# Side-chain chemistry at a minibinder's interface with PhoU

This site on the phosphate-specific transport system accessory protein PhoU, from Verrucomicrobiota, posed a mixed chemical problem. Its helices displayed nonpolar side chains alongside arginines, lysines and a few acids, so a binder had to cover a greasy surface while accommodating charged neighbours. All structures and outcomes described here were predicted by a structural model and have not been verified by experiment.

Target sequence: MNEPRHILSNFDNALTQLRQNLFKMASLSTQNLNDAVKGLLQRDLDLCNQVIADDEQVDQLEKTIDAEGIAILTRFTPMAQDLRRVVSAMKASSNLERISDQAVNIARRGRKLINSSELPETRMLEPIYSQAYNLLQDAVRSFTEEDMPLATSLKARDRELDQQQNEFIARVTRRMEEDTGHLKDYIDLVFVARFLERAGDHAVNIGEDAVYAGAARDIRHTQ

Starting 63-residue minibinder: PESILNIIKILKKYLKKSYGPGASAEDLIEFAREMFKDLVESSNPSEDIKEFLKEIEEYFRSN

Structure prediction before any mutation:
Amino acid sequence: MNEPRHILSNFDNALTQLRQNLFKMASLSTQNLNDAVKGLLQRDLDLCNQVIADDEQVDQLEKTIDAEGIAILTRFTPMAQDLRRVVSAMKASSNLERISDQAVNIARRGRKLINSSELPETRMLEPIYSQAYNLLQDAVRSFTEEDMPLATSLKARDRELDQQQNEFIARVTRRMEEDTGHLKDYIDLVFVARFLERAGDHAVNIGEDAVYAGAARDIRHTQ
Amino acid sequence: PESILNIIKILKKYLKKSYGPGASAEDLIEFAREMFKDLVESSNPSEDIKEFLKEIEEYFRSN
Repeated sequence: MNEPRHILSNFDNALTQLRQNLFKMASLSTQNLNDAVKGLLQRDLDLCNQVIADDEQVDQLEKTIDAEGIAILTRFTPMAQDLRRVVSAMKASSNLERISDQAVNIARRGRKLINSSELPETRMLEPIYSQAYNLLQDAVRSFTEEDMPLATSLKARDRELDQQQNEFIARVTRRMEEDTGHLKDYIDLVFVARFLERAGDHAVNIGEDAVYAGAARDIRHTQ
Repeated sequence: PESILNIIKILKKYLKKSYGPGASAEDLIEFAREMFKDLVESSNPSEDIKEFLKEIEEYFRSN
């Protein structure tokens, strides 16, 4: 019996399954973010409700990836790069779950905004969304392709997202002073912009998880 | 941060104008809670929403 060969085959299979579940989770989280903003902008209540319901699949994948990661660490005691790959996948799944949480938060505000008068400022979320979505897509690609230049580019681009969010909030705040009859709606728009910025932050963290998988040291920010 | 605080200031001014200059800080807080009760409609609202509601209470009581 070839026990070393069997052990290595079982490890490779476990690692492949972990990565496949992570990629599925990334696809679902990305789709949920896109669909939440689309539901809000197109005033599509059914799409907002679908995002809220679909988050359960993302939550289950995070639990599965976490359990698979722990099982790999316990059963195989991987070393060096393989250890970093398992740990980074578990970290990335946590960030993907956070992004899907932001999508649910956006969808819930979208449901309220759809039931109210449409505000012209709602369309001003489009550039903020586009930046957050592009950050997320590039973060996932940097992880899956181990593209370190792409991963390290995300932080500067996240600063641009922060700027767009601040400018949007400043504009909406001026509108609140002029139109107190829609105060609640403007505050909901402010929260949507903040949730998009949070999604960008988590996308940057996924890029840092990708660098961790390929590097000897953790480069993520401390507080 | 500063932007959220500015929003809270605008909210206090609006509520005070709407419900009369004699409304206490606790009255205004109760009005704000009712206005934003849907922000906690999920069993686990975001930390941003929780912090916003807390900052409303703190600001209204102090100012």

Each round was compared with the parent, meaning the best design up to that point.

## Round 1: D38L

D38L, in binder helix 3, underperformed the parent by a wide margin in silico and was dropped. Asp38 had formed salt bridges with target Arg109 and Lys184 and rested against Lys112. The variant could not be placed reliably on PhoU, probably because leucine offered these basic residues no countercharge.

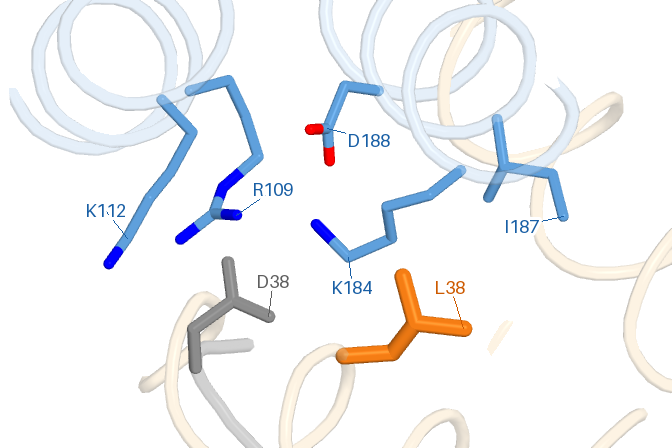
D38L laid onto the parent's pose, with the old side chain gray, the new one orange, and target Arg109, Lys112, Lys184, Ile187 and Asp188 blue. Here and below, any dashes link polar atoms that lie close in one sampled model; the text follows the consensus of the predictions, so the two can differ.

## Round 2: Y14I+F52I

The pair Y14I+F52I heavily underperformed and was discarded. In the parent, Tyr14 of helix 1 lay against target Thr180 and Leu183, while Phe52 of helix 4 met target Ile187 and Phe191. With both rings replaced by smaller, branched side chains, no dependable binding mode emerged. This round could not apportion the damage.

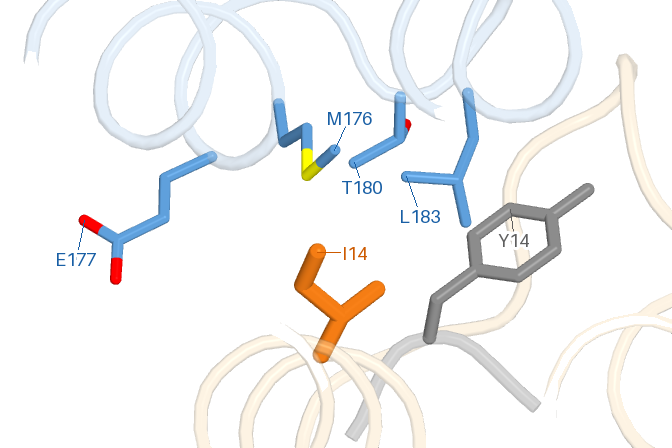
Y14I beside target Met176, Glu177, Thr180 and Leu183.

## Round 3: M35D

With M35D in helix 2, the design greatly underperformed, and the parent stayed. Met35 had only grazed target Lys184, yet the variant's placement became uncertain. So light a contact did not explain the result, although aspartate's low helix propensity may have disturbed the binder's fold.

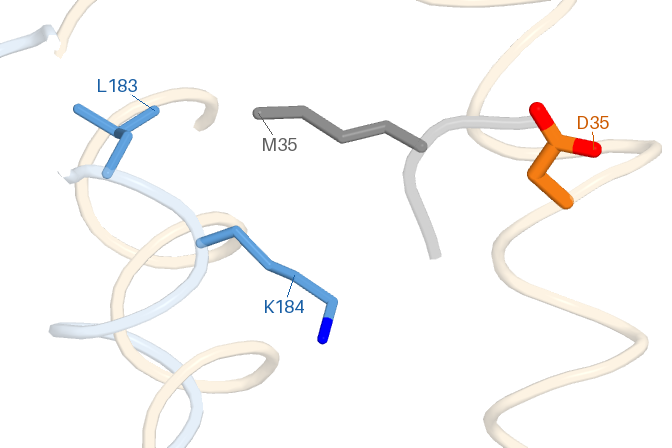
M35D superimposed on the parent's pose near target Leu183 and Lys184.

## Round 4: Y14M

Y14M underperformed in silico and was not kept. Methionine preserved tyrosine's contacts with target Thr180 and Leu183 and also reached Met176 and Glu177. Elsewhere, binder Ile10 exchanged target Met176 for Thr173, and binder Asp38 traded its salt bridge to Arg109 for one to Lys112. A flexible chain may have fitted less well than a rigid ring, despite its wider reach.

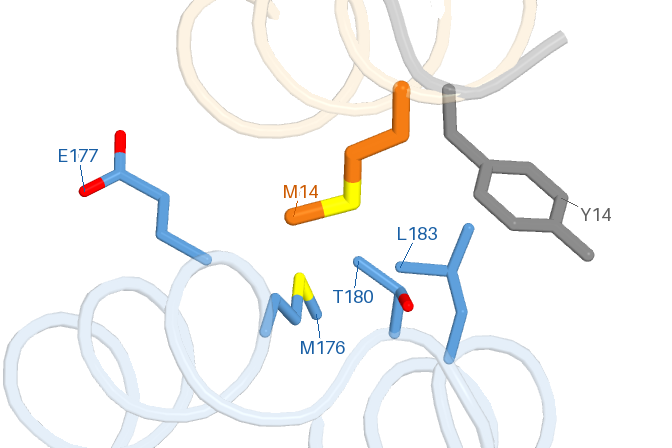
Y14M with target Met176, Glu177, Thr180 and Leu183.

## Round 5: F52E

The F52E variant underperformed severely and was set aside. It put a carboxylate where phenylalanine had covered target Ile187 and Phe191, and no convincing complex was predicted. The likely cost was stripping water from a charge against a nonpolar surface.

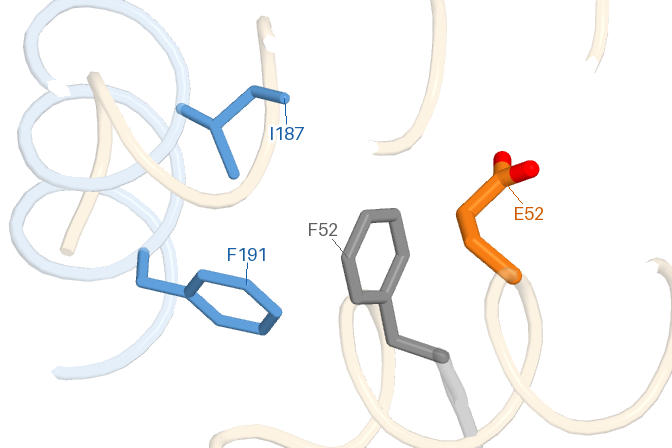
F52E laid onto the parent's pose at target Ile187 and Phe191.

## Round 6: D38E

D38E underperformed the parent, so aspartate remained. Glutamate kept the salt bridge to target Lys184 and added one to Lys112, but lost both the salt bridge and the backbone hydrogen bond to Arg109. Since the charge was unchanged, the extra methylene presumably made for a poorer geometric fit.

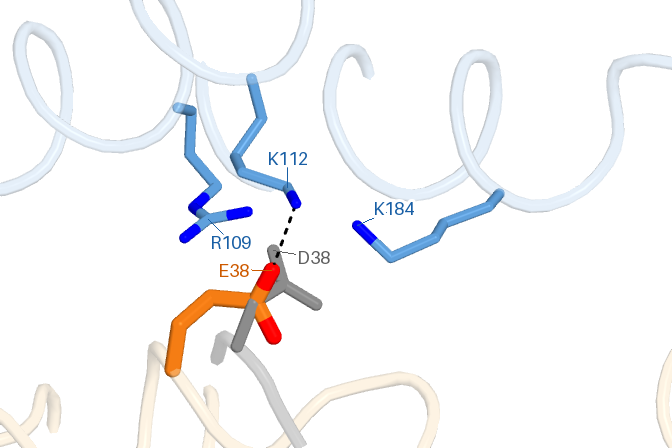
D38E among target Arg109, Lys112 and Lys184.

## Round 7: F52I

On its own, F52I greatly underperformed in silico and was rejected. The model could no longer settle on a pose, suggesting that isoleucine, though hydrophobic, could not replace a broad ring against target Ile187 and Phe191. This substitution was enough to produce a loss like that of round 2, leaving the effect of Y14I unknown.

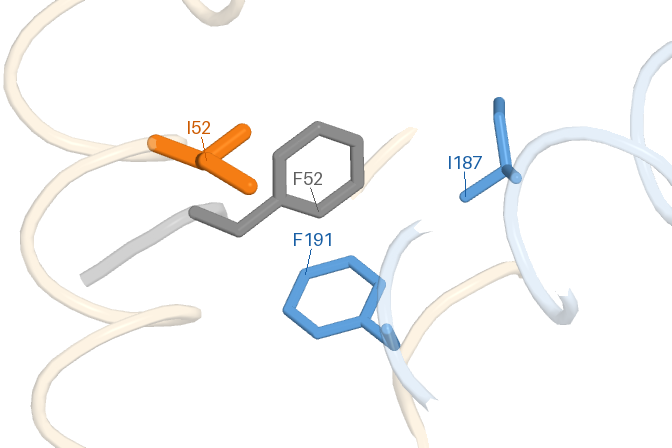
F52I next to target Ile187 and Phe191.

## Round 8: I49M+F52D

Combining I49M+F52D in helix 4 gave a variant that underperformed badly, and neither substitution was retained. Binder Ile49 had nestled against target Phe191 and Phe195, adjoining the patch under Phe52. The variant had no trustworthy pose. By analogy with F52E, aspartate was the likelier cause, but I49M was not tested alone.

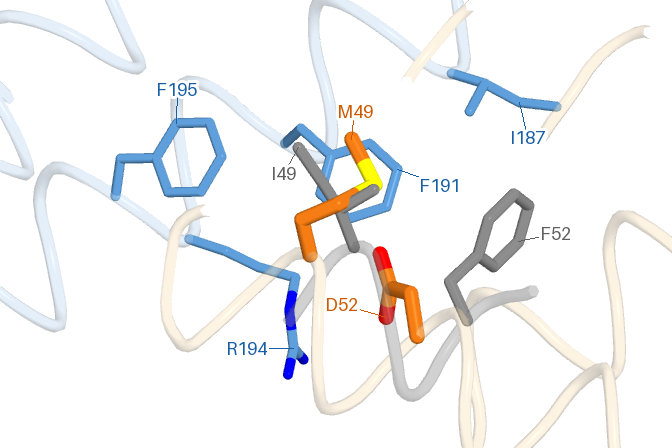
I49M+F52D overlaid on the parent's pose with target Ile187, Phe191, Arg194 and Phe195.

## Round 9: I10P

I10P, within helix 1, underperformed by a large margin and went no further. Ile10 had touched target Met176 and Glu177, whereas the variant could not be positioned with confidence. Proline lacks the amide hydrogen needed for helical hydrogen bonding, so it may have distorted the helix as well as removing contact surface.

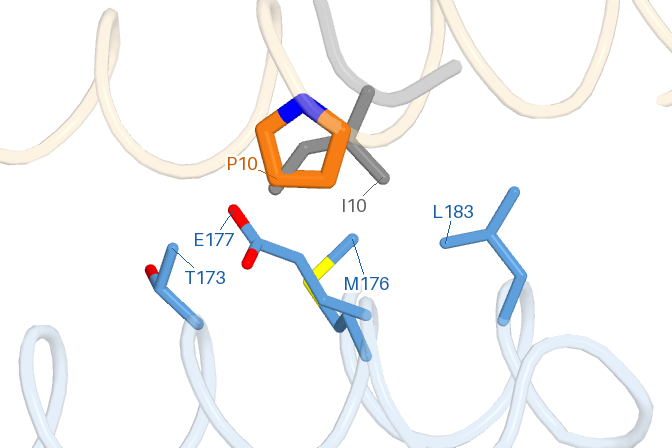
I10P near target Thr173, Met176, Glu177 and Leu183.

## Round 10: D38Y

The design carrying D38Y strongly underperformed, leaving the parent in place. Like leucine, tyrosine removed the charge that had paired with target Arg109 and Lys184, and no reliable pose resulted. Both neutral replacements fared worse than glutamate, which pointed to a preference for an acid here.

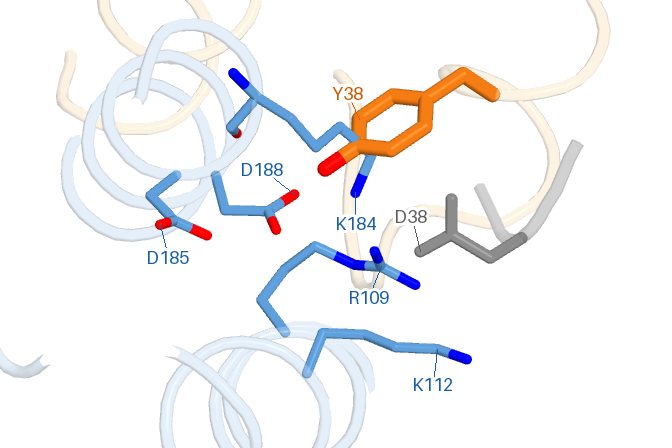
D38Y laid onto the parent's pose among target Arg109, Lys112, Lys184, Asp185 and Asp188.

## Round 11: S3Q+Y14H

Together, S3Q+Y14H in helix 1 outperformed the parent in silico, and both were carried forward. Ser3 had scarcely reached target Ile169, while the longer Gln3 lay against it and hydrogen-bonded to the backbone of target Asn166. His14 maintained the contacts with target Thr180 and Leu183, and binder Met35 settled against Lys184. Glutamine's reach offered a plausible explanation, but neither substitution was isolated.

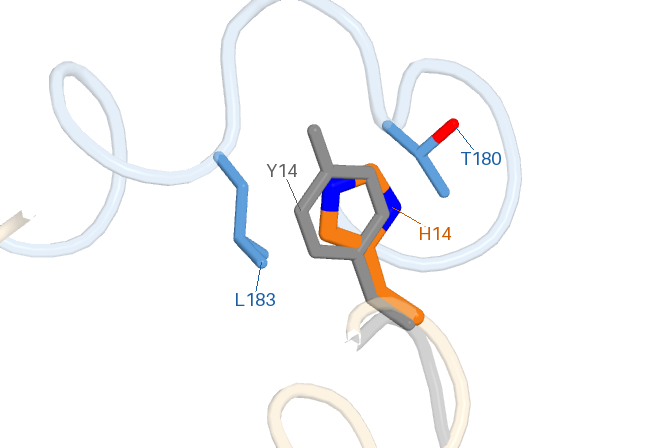
Y14H beside target Thr180 and Leu183.

## Round 12: L39Y

L39Y, in helix 3, far outperformed the new parent and was adopted. Leucine had leaned on target Arg109. Tyrosine kept that contact, extended to target Lys184 and Phe191, and formed a hydrogen bond with Asp188. A ring tipped with a hydroxyl appeared well suited to this boundary between nonpolar and charged surface.

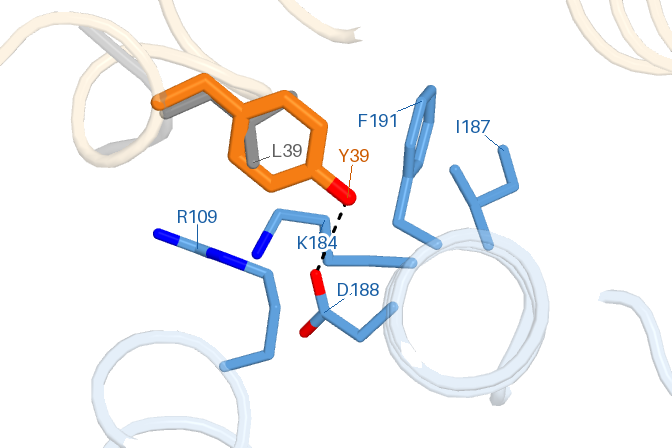
L39Y with target Arg109, Lys184, Ile187, Asp188 and Phe191.

## Round 13: S42E

Adding the loop substitution S42E produced a design that outperformed its parent and replaced it. Serine had simply touched target Arg108, whereas glutamate also formed salt bridges to Arg108 and Arg109. Binder Ser43 gained a backbone hydrogen bond to Arg108, and binder Asp48 reached target Phe195. These gains apparently outweighed the loss of binder Asp38's bridge to Arg109 and Tyr39's contact with Lys184.

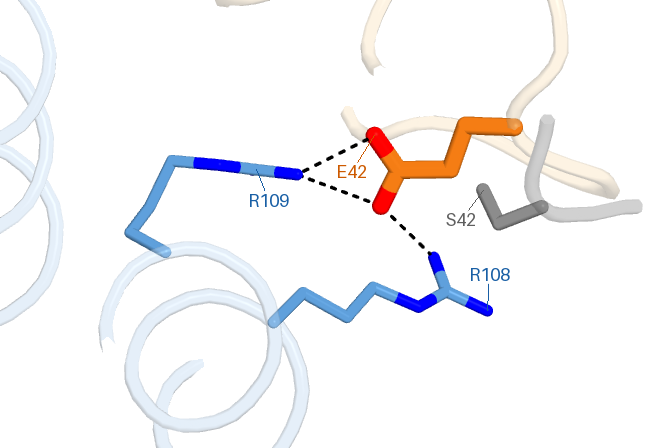
S42E alongside target Arg108 and Arg109.

## Round 14: Y39N

Y39N underperformed sharply in silico, so tyrosine stayed. Asparagine hydrogen-bonded to target Arg109, Lys184 and Asp188 but no longer touched Phe191. Binder Asp38 also lost its bridge to Lys184, and binder Ile49 parted from target Phe195. Additional hydrogen bonds seemed a poor exchange for the ring's packing.

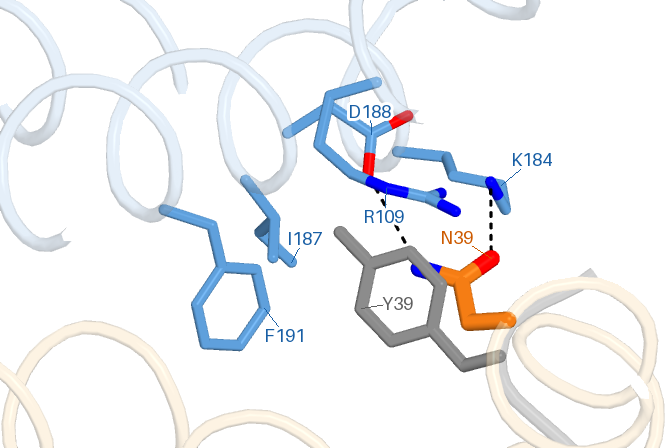
Y39N amid target Arg109, Lys184, Ile187, Asp188 and Phe191.

## Round 15: P1S+K54E

P1S+K54E performed about level with the parent and was not carried forward. At the binder's N terminus, Pro1 had made no lasting contact, and serine only brushed target Arg194. Position 54 in helix 4 had no consistent partner with either charge. Both probably lay too far toward the periphery to matter.

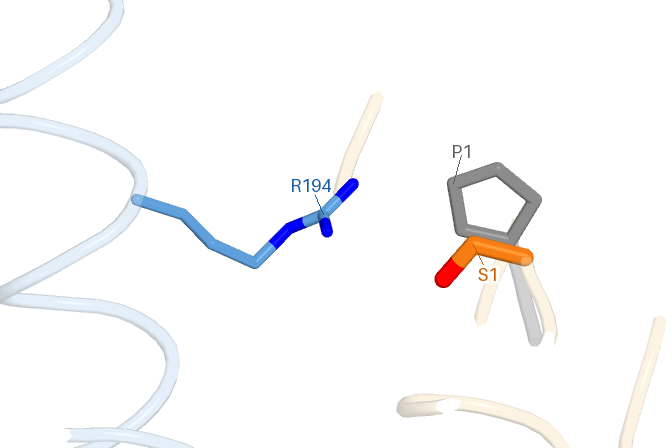
P1S near target Arg194.

## Round 16: H14N+F52I

With H14N+F52I, the design underperformed by a wide margin, and the parent was retained. Asn14 still met target Thr180 and Leu183, but Ile52 touched Phe191 without reaching Ile187, and binder Asp48 lost contact with target Phe191 and Phe195. This thinner coverage was consistent with round 7, although H14N may also have contributed.

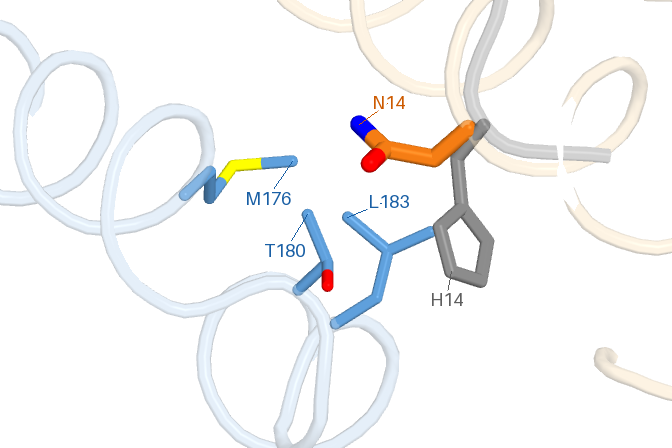
H14N with target Met176, Thr180 and Leu183.

## Round 17: F52Y

F52Y roughly matched the parent in silico, and phenylalanine was kept. Tyrosine covered the same target residues, Ile187 and Phe191, and gained no hydrogen bond. The ring therefore seemed to be the important feature, with the hydroxyl merely tolerated.

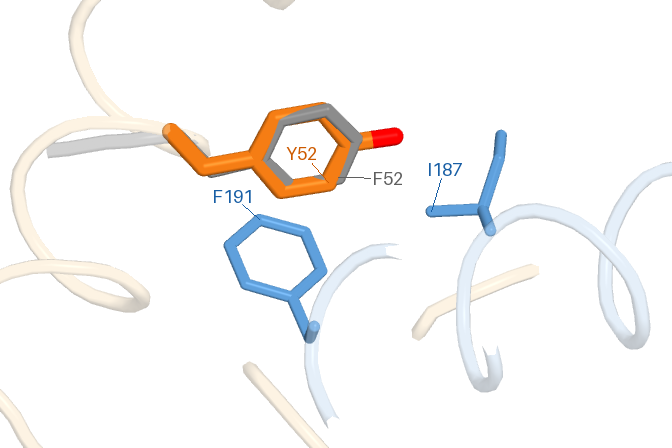
F52Y against target Ile187 and Phe191.

## S3Q+Y14H+L39Y+S42E

The best design overall came from round 13. It far outperformed the start in silico, and its interface was predicted with confidence.

Final sequence: PEQILNIIKILKKHLKKSYGPGASAEDLIEFAREMFKDYVEESNPSEDIKEFLKEIEEYFRSN

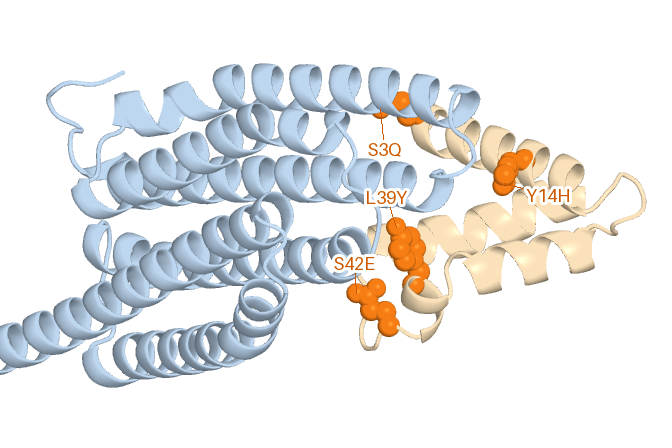
The whole final complex, with PhoU pale blue, the binder pale orange and the side chains of S3Q+Y14H+L39Y+S42E as orange spheres.

## What this target wanted from a binder

The predictions favored aromatic coverage of the target's nonpolar patch: phenylalanine or tyrosine at binder position 52 over Ile187 and Phe191, and tyrosine at 39 spanning Phe191 and Asp188. Binder Ile7, Phe36 and Ile49 supplied further hydrophobic contact, though none was varied alone.

Along the basic edge, they favored acids, with aspartate at 38 facing target Lys184 and glutamate at 42 engaging Arg108 and Arg109. On helix 1, Gln3 and His14 were favored as a pair.

The choices to avoid, according to the model, were an acid or isoleucine at 52, leucine or asparagine at 39, a neutral or longer side chain at 38, methionine at 14, and the poor helix formers proline at 10 and aspartate at 35. Extra contacts alone were an unreliable guide, and predicted binding seemed to depend more on matching each side chain's shape and charge to the surface it faced.